# Editing a helical minibinder against adenylate kinase

The target was adenylate kinase from the Parcubacteria group: MHGKTFVFFGTVGSGKGTQVKLLREYLSKKDGRECVYAGTGEGFRTILESGSYAGKLLHEKMHRGGLVDDFFANAIVADLLSSKISPEKHLIVDGYPRTVEQSKVFEAMMKFYQHDDIKIIFIELSEEKAMKRTLARGRHDDTPEGLAKRFEEYKNNVIPAMNYFKNKPGYQIFTINGEQTVEDVHKDIIKALNF

The starting design was a 92-residue minibinder: SEYLKLMEEAKEAYEKVAKQVDYLKEQIDFAGTLLPEHKEEFEEILEEFIEKAFKNAFDEAAVEEAEDDLIDKVWDILEENGAVEAFLKRYF

This is the structural model for those sequences.
Amino acid sequence: MHGKTFVFFGTVGSGKGTQVKLLREYLSKKDGRECVYAGTGEGFRTILESGSYAGKLLHEKMHRGGLVDDFFANAIVADLLSSKISPEKHLIVDGYPRTVEQSKVFEAMMKFYQHDDIKIIFIELSEEKAMKRTLARGRHDDTPEGLAKRFEEYKNNVIPAMNYFKNKPGYQIFTINGEQTVEDVHKDIIKALNF
Amino acid sequence: SEYLKLMEEAKEAYEKVAKQVDYLKEQIDFAGTLLPEHKEEFEEILEEFIEKAFKNAFDEAAVEEAEDDLIDKVWDILEENGAVEAFLKRYF
């Protein structure tokens, strides 16, 4: 039995990170397989802190509010997978893909690694609920511009990136109601995945 | 020891809740400047959050539920008085 591949998408403020953590814990207890986590955040931080020419350029672009180029996100994920992926391990991908171009690269990577059962978990909130939760938490971007950019990126890039996989063989999108308690969202994820 | 680990976890939990109280107090105070006639009501909503959050400080989901309850109540008052847009101008 192969390890399973999970890709998390979520409306801004959906608590996606908490659900990733809960699924990792559940899978570990269920079958004892190692779960590889492929998130772009750590890879970006490593490059930013490296002191390299690339890190300096990336820092300047992000400081000016620019979007990180697709090739950077692609390179980080490709590197993580090349060192950690294997057929017996579960894979959770978080924060990637975030554009249609990244989705095309991700699809190519999954074909290369012979992963053909990709489960996309979309945790959905209404725009109003997403805004309420984001304002209530105060954990993300303290500035008005930062918050607005996150909602705009979600709408214009992330949703199309997820929809790229709609009707693609080997990909299933599971839409989960995020307007529930953390426990009930987790239960719905487990139920949808039909373990 | 297990006792010392539990004490450290408790300290971290209460500090996290305290930071949330400071943040939400700022939001409540701002809502009160927009709707001075509802200032006491906003303060009561904050007090309810403080009680629930500290009582359940070890349960992150319960704290988040209390945060959701607070913002829903504040939002309802803002919406009933046409102040949602003004409240959001700090963020958009």

Nobody measured binding here; every structure and outcome is a computed prediction.

The binder sat mainly against the target helix carrying Glu128 through Arg137. On binder helix 3, Glu64, Glu67, Asp68 and Asp72 faced the target's basic Lys129, Lys132, Arg133, Arg137 and Arg139, while the binder's Ile71 and Trp75 packed alongside. From helix 1, Gln20 and Tyr23 hydrogen-bonded to the target backbone, and Leu24 touched target Ala136. The binder's Leu88, Tyr91 and Phe92 covered a nonpolar patch around target Met131, Leu135 and Leu147. Each mutant was compared with its parent, the best design up to that point.

## 1. D68Y and Y91F

The takeaway for D68Y with Y91F was that predicted binding deteriorated sharply. Binder Asp68 had formed salt bridges with target Arg133 and Arg137, which a neutral tyrosine cannot replace. That may have mattered, but the mutant could not be placed reliably, and the starting design remained the parent.

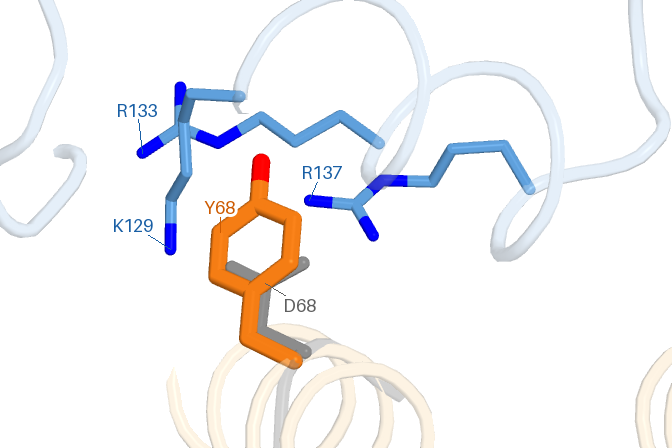
D68Y laid onto the earlier pose, with the old side chain gray, the new one orange, and target Lys129, Arg133 and Arg137 blue. Dashes in these pictures mark polar contacts in a single prediction; the description keeps to bonds found in a majority of the models.

## 2. E40K, E65Q and Y91F

The E40K, E65Q and Y91F mutant was predicted to bind more strongly than the parent, and all three edits were kept. Unlike the glutamate before it, binder Gln65 engaged the target, touching Thr181 and hydrogen-bonding to the Val182 backbone. Binder Phe91 kept target Leu135 but left Leu147, and position 40 stayed out of steady contact. The binder's Glu60 also paired with target Lys21, and its Glu64 hydrogen-bonded to target Thr18. This wider footprint plausibly helped, though no single edit can take the credit.

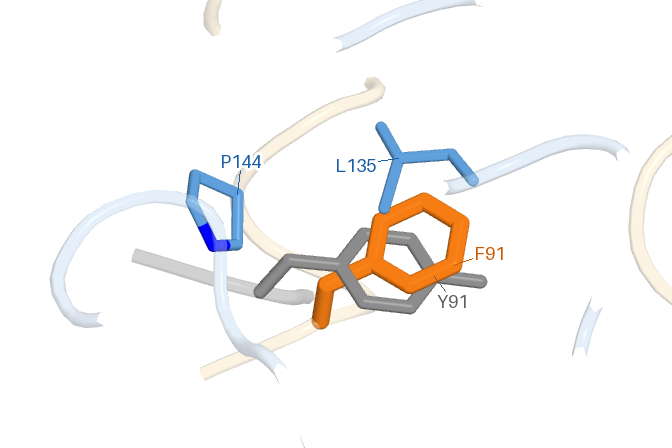
Y91F near target Leu135 and Pro144, with the old binder laid onto the new pose.

## 3. F92L

Consider F92L, which improved modelled binding and was carried forward. The binder's terminal phenylalanine had rested on target Pro144, whereas the smaller leucine only grazed target Thr143. These contacts do not explain the gain.

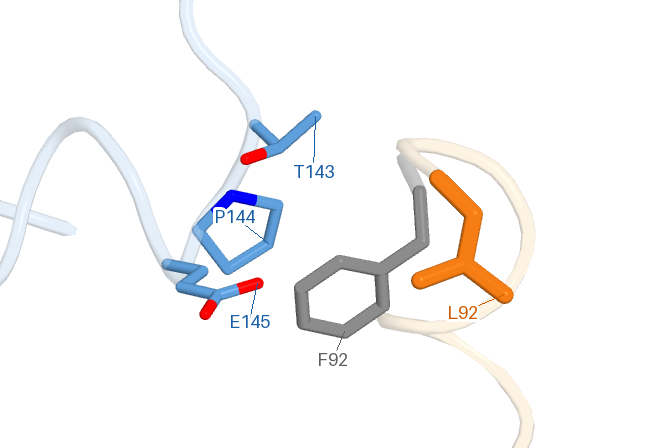
F92L beside target Thr143, Pro144 and Glu145.

## 4. A57P and L92F

Once A57P and L92F were made, the predicted grip was far looser than the parent's. Binder Phe92 returned to target Pro144, undoing the previous edit, and binder Asp72 lost its salt bridge to target Lys132. Position 57 made no lasting contact in either form, although proline may have constrained its loop unfavorably.

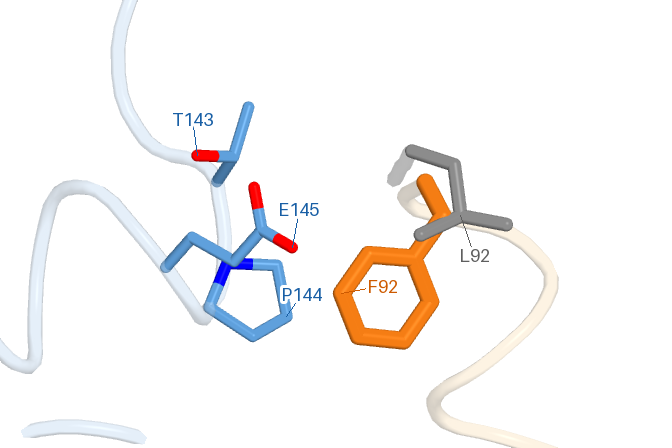
L92F beside target Thr143, Pro144 and Glu145.

## 5. E64I

For E64I, the upshot was weaker predicted binding. Binder Glu64 had hydrogen-bonded to target Thr18 and formed a salt bridge with target Arg137. Isoleucine still touched the threonine but could make neither polar interaction, suggesting that packing alone was not enough here.

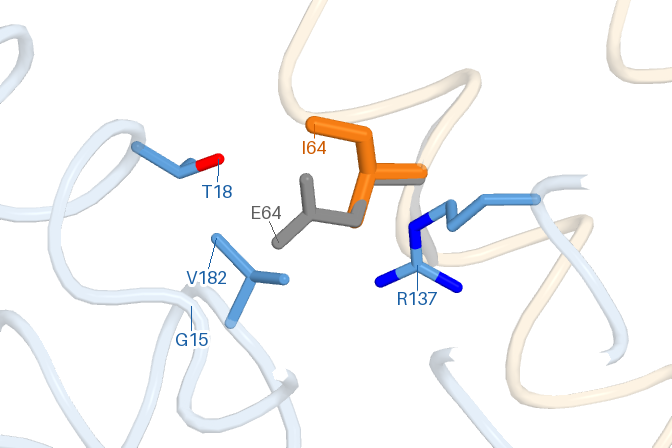
E64I among target Gly15, Thr18, Arg137 and Val182.

## 6. A61E, E64R and F91S

The A61E, E64R and F91S mutant was expected to bind far more weakly than the parent. No trustworthy pose emerged, but the old contacts suggest three problems. A61E put a charge where alanine had met target Leu22, E64R set a positive side chain beside target Arg137, and F91S removed the ring covering target Leu135 and Pro144.

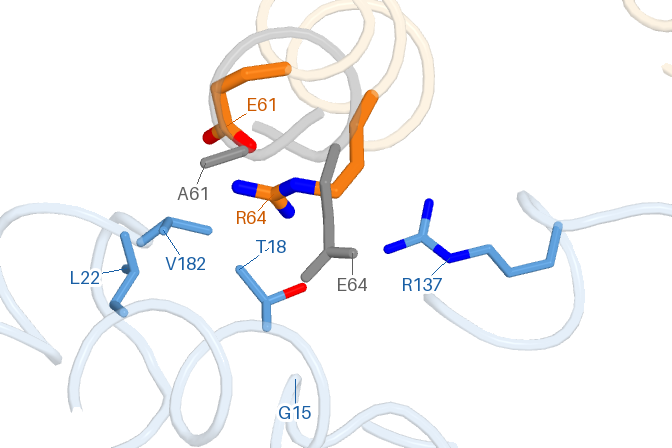
E64R and A61E near target Thr18, Leu22 and Arg137.

## 7. F54K and D68Y

Take F54K with D68Y, which worsened computed binding. Binder Tyr68 hydrogen-bonded to target Arg133 and reached target Val182, but the aspartate's salt bridges were gone, as was the one from binder Asp72 to target Lys132. Those losses may have outweighed the new packing. Position 54 had no steady target contact, though lysine there could have disturbed the binder's own fold.

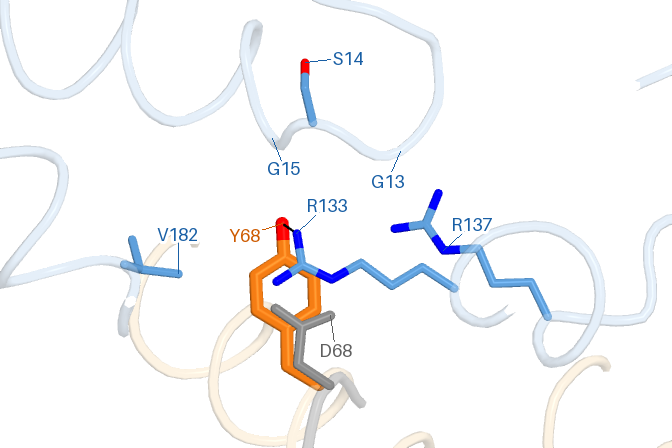
D68Y among target Arg133, Arg137 and Val182.

## 8. I71E, W75K and L92Q

With I71E, W75K and L92Q in place, the modelled hold was much looser than the parent's, and the binder's position was uncertain. Its Ile71 had lain against target Lys132 and Ala136, while its Trp75 leaned on the same lysine and hydrogen-bonded to target Glu128. Introducing two charges probably spoiled that packing, although L92Q may also have contributed.

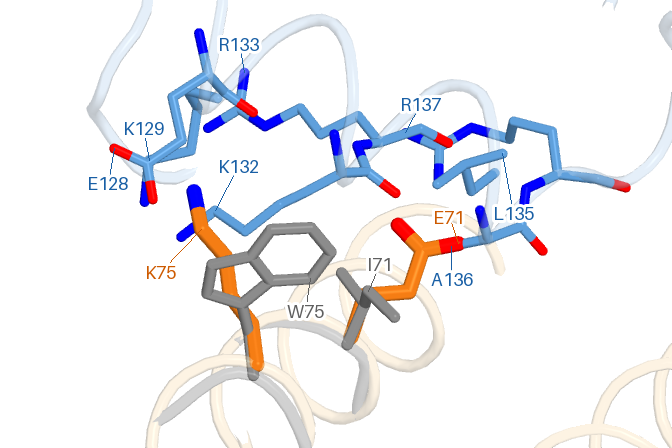
W75K and I71E laid onto the earlier pose, near target Glu128, Lys132 and Ala136.

## 9. A61I and D68R

The result for A61I with D68R was a steep fall in predicted binding, with no dependable pose. Arginine at binder position 68 would face target Arg133 and Arg137, presumably turning attraction into repulsion. The branched isoleucine might also have crowded target Leu22.

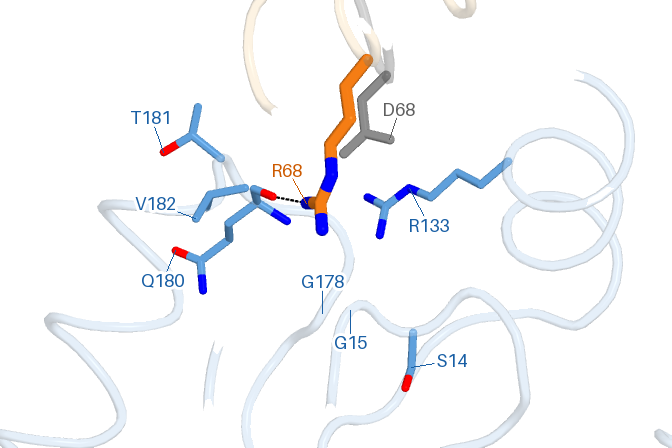
D68R near target Arg133, Thr181 and Val182.

## 10. D68F and F91Y

The D68F and F91Y mutant was computed to bind more weakly than the parent. Binder Phe68 traded the aspartate's salt bridges for packing against target Arg133 and Val182, and binder Asp72 again parted from target Lys132. The restored Tyr91 added a hydrogen bond to the backbone of target Leu135, apparently without making up the difference.

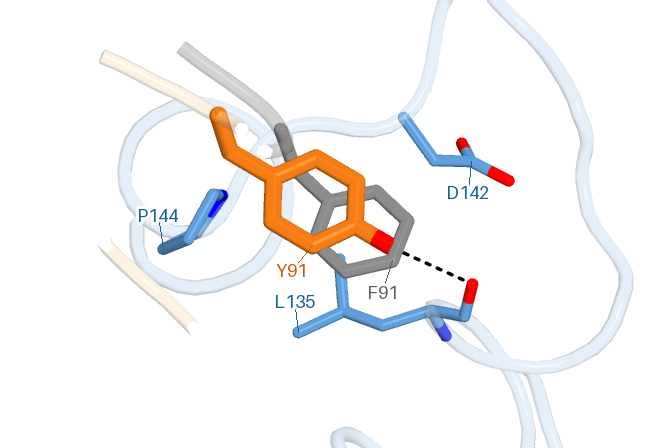
F91Y beside target Leu135, Asp142 and Pro144.

## 11. L24F and D68Y

Consider L24F with D68Y, which reduced predicted binding. Binder Phe24 touched target Ala136 just as leucine had, but the binder's Gln20 lost its hydrogen bond to that alanine's backbone. Tyr68 again lay against target Arg133 and Val182, and the salt bridges from binder position 68 disappeared, along with the link from Asp72 to target Lys132. The extra bulk seemingly did not repay these polar losses.

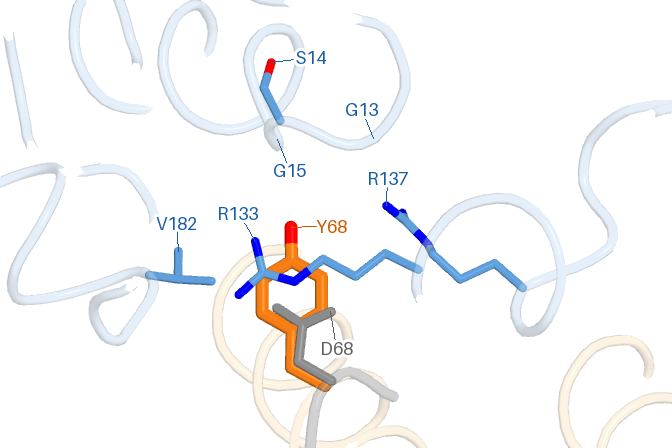
D68Y with target Gly13, Ser14, Gly15, Arg133, Arg137 and Val182.

## 12. Y23L, L24E and L88K

Once Y23L, L24E and L88K were made, the binder was predicted to grip far more loosely than the parent and had no well-defined placement. Leucine lacks the hydroxyl that likely tied binder Tyr23 to the backbone of target Leu135. The other edits put charges where leucines had met target Ala136 and Pro144. Any of the three could have hurt.

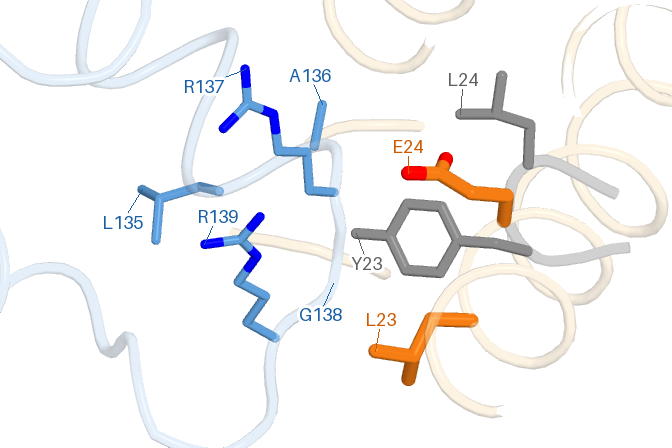
Y23L and L24E near target Leu135, Ala136 and Gly138.

## 13. E67M and D68H

The takeaway for E67M with D68H was that modelled binding declined. Binder Met67 lay against target Ala136 and Arg137, and binder His68 against target Arg133, but neither kept the salt bridges of the original acids. Such a basic surface probably suffered from losing two neighboring negative partners.

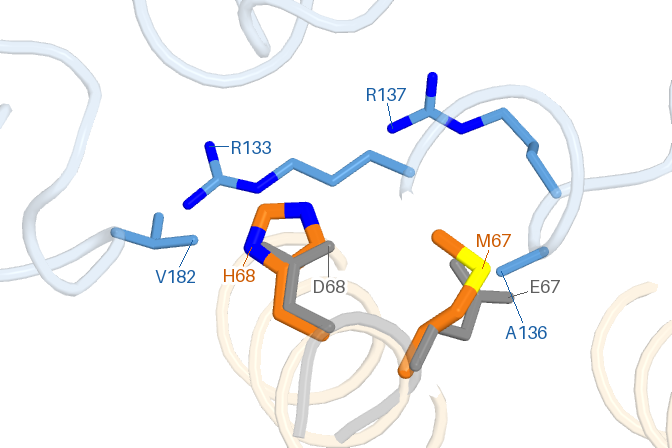
D68H and E67M beside target Arg133, Ala136 and Arg137.

## 14. Y23F, E67K and L88Y

The Y23F, E67K and L88Y mutant was expected to bind much more weakly than the parent, and its pose was too uncertain to read. Y23F removed a hydrogen-bonding hydroxyl, E67K reversed the charge facing target Arg137, and L88Y added bulk against target Pro144. Repulsion is a reasonable suspect, but the effects cannot be separated.

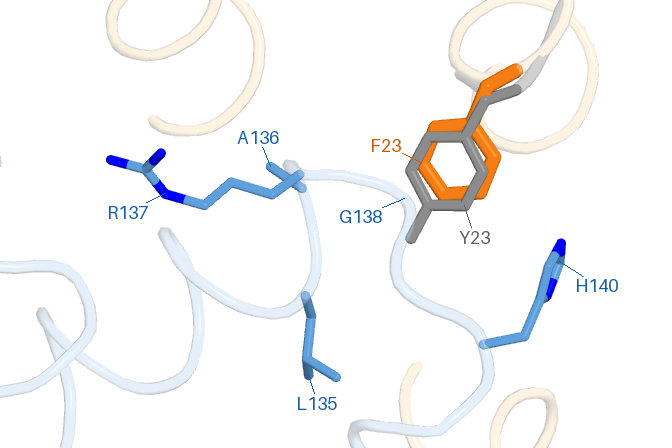
Y23F near target Leu135, Arg137 and Gly138.

## 15. D68Y and D72E

Take D68Y with D72E, which improved predicted binding and became the new parent. Binder Tyr68 again met target Arg133 and Val182, while binder Glu72 held a salt bridge to target Lys132, though not to Lys129. Asp72 had lost that Lys132 bridge in mutants 7, 10 and 11, so glutamate's extra methylene may have let it coexist with a large ring at 68. D72E was never tried alone, leaving this an inference.

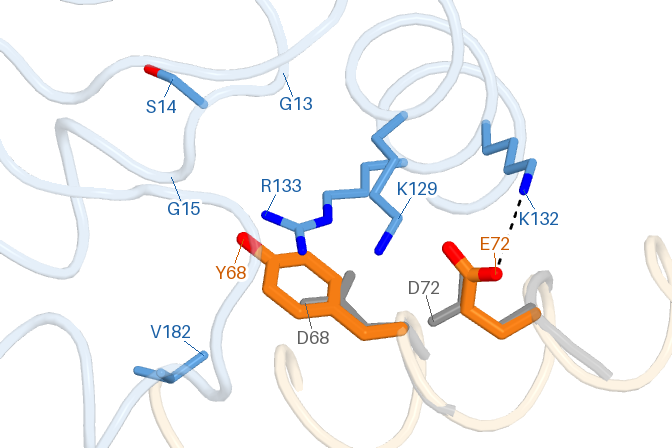
D68Y and D72E among target Lys129, Lys132, Arg133 and Val182.

## 16. I71N

With I71N in place, the computed grip was far looser than the parent's, and no reliable pose remained. Binder Ile71 had nestled against target Lys132 and Ala136. A polar amide presumably suited neither the lysine's aliphatic stem nor the alanine's methyl group, and the edit was dropped.

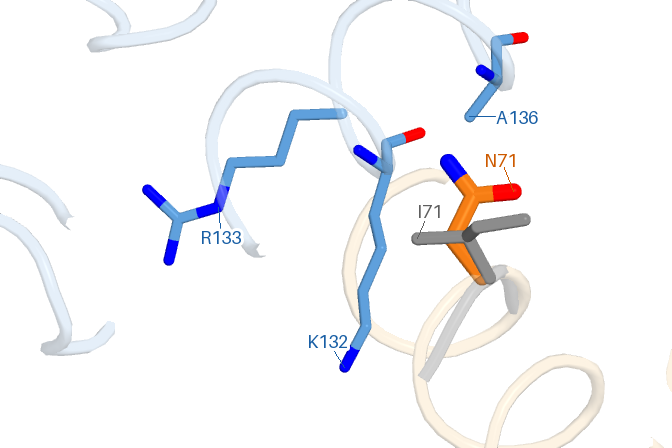
I71N laid onto the earlier pose, near target Lys132, Arg133 and Ala136.

## The final design and what the target wants

The best design was mutant 15, carrying E40K, E65Q, D68Y, D72E, Y91F and F92L: SEYLKLMEEAKEAYEKVAKQVDYLKEQIDFAGTLLPEHKKEFEEILEEFIEKAFKNAFDEAAVEQAEYDLIEKVWDILEENGAVEAFLKRFL

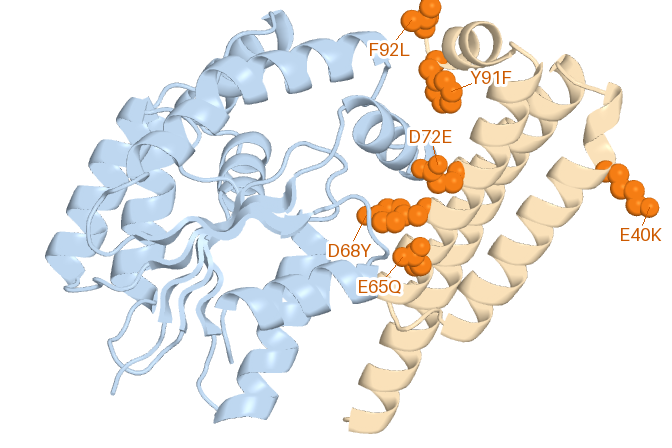
The final complex, with the target pale blue, the binder pale orange, and side chains that differ from the start as orange spheres.

This design had a confidently modelled interface and was predicted to bind far better than the start.

The predictions favor a binder whose helix 3 combines nonpolar packing with well-placed acids. Ile71 was the clearest hydrophobic anchor, with Trp75 beside it on target Met131 and Lys132. The favored polar residues were Glu60 for target Lys21, Glu64 for target Thr18, and Gln65 for the backbone of target Val182. Tyrosine at 68 was favored only alongside Glu72. On the flanks, the best model kept binder Gln20 and Tyr23 as hydrogen-bond donors to the target backbone, nonpolar side chains at 24, 61 and 91, and leucine rather than phenylalanine at 92.

The predictions argue against making binder position 71 polar or replacing Glu64 with a hydrophobe. Less certainly, since these edits came in groups, they also disfavor positive charges at 64, 67 or 68, removal of the Tyr23 hydroxyl, and charges at the packing positions 24, 61, 75 and 88.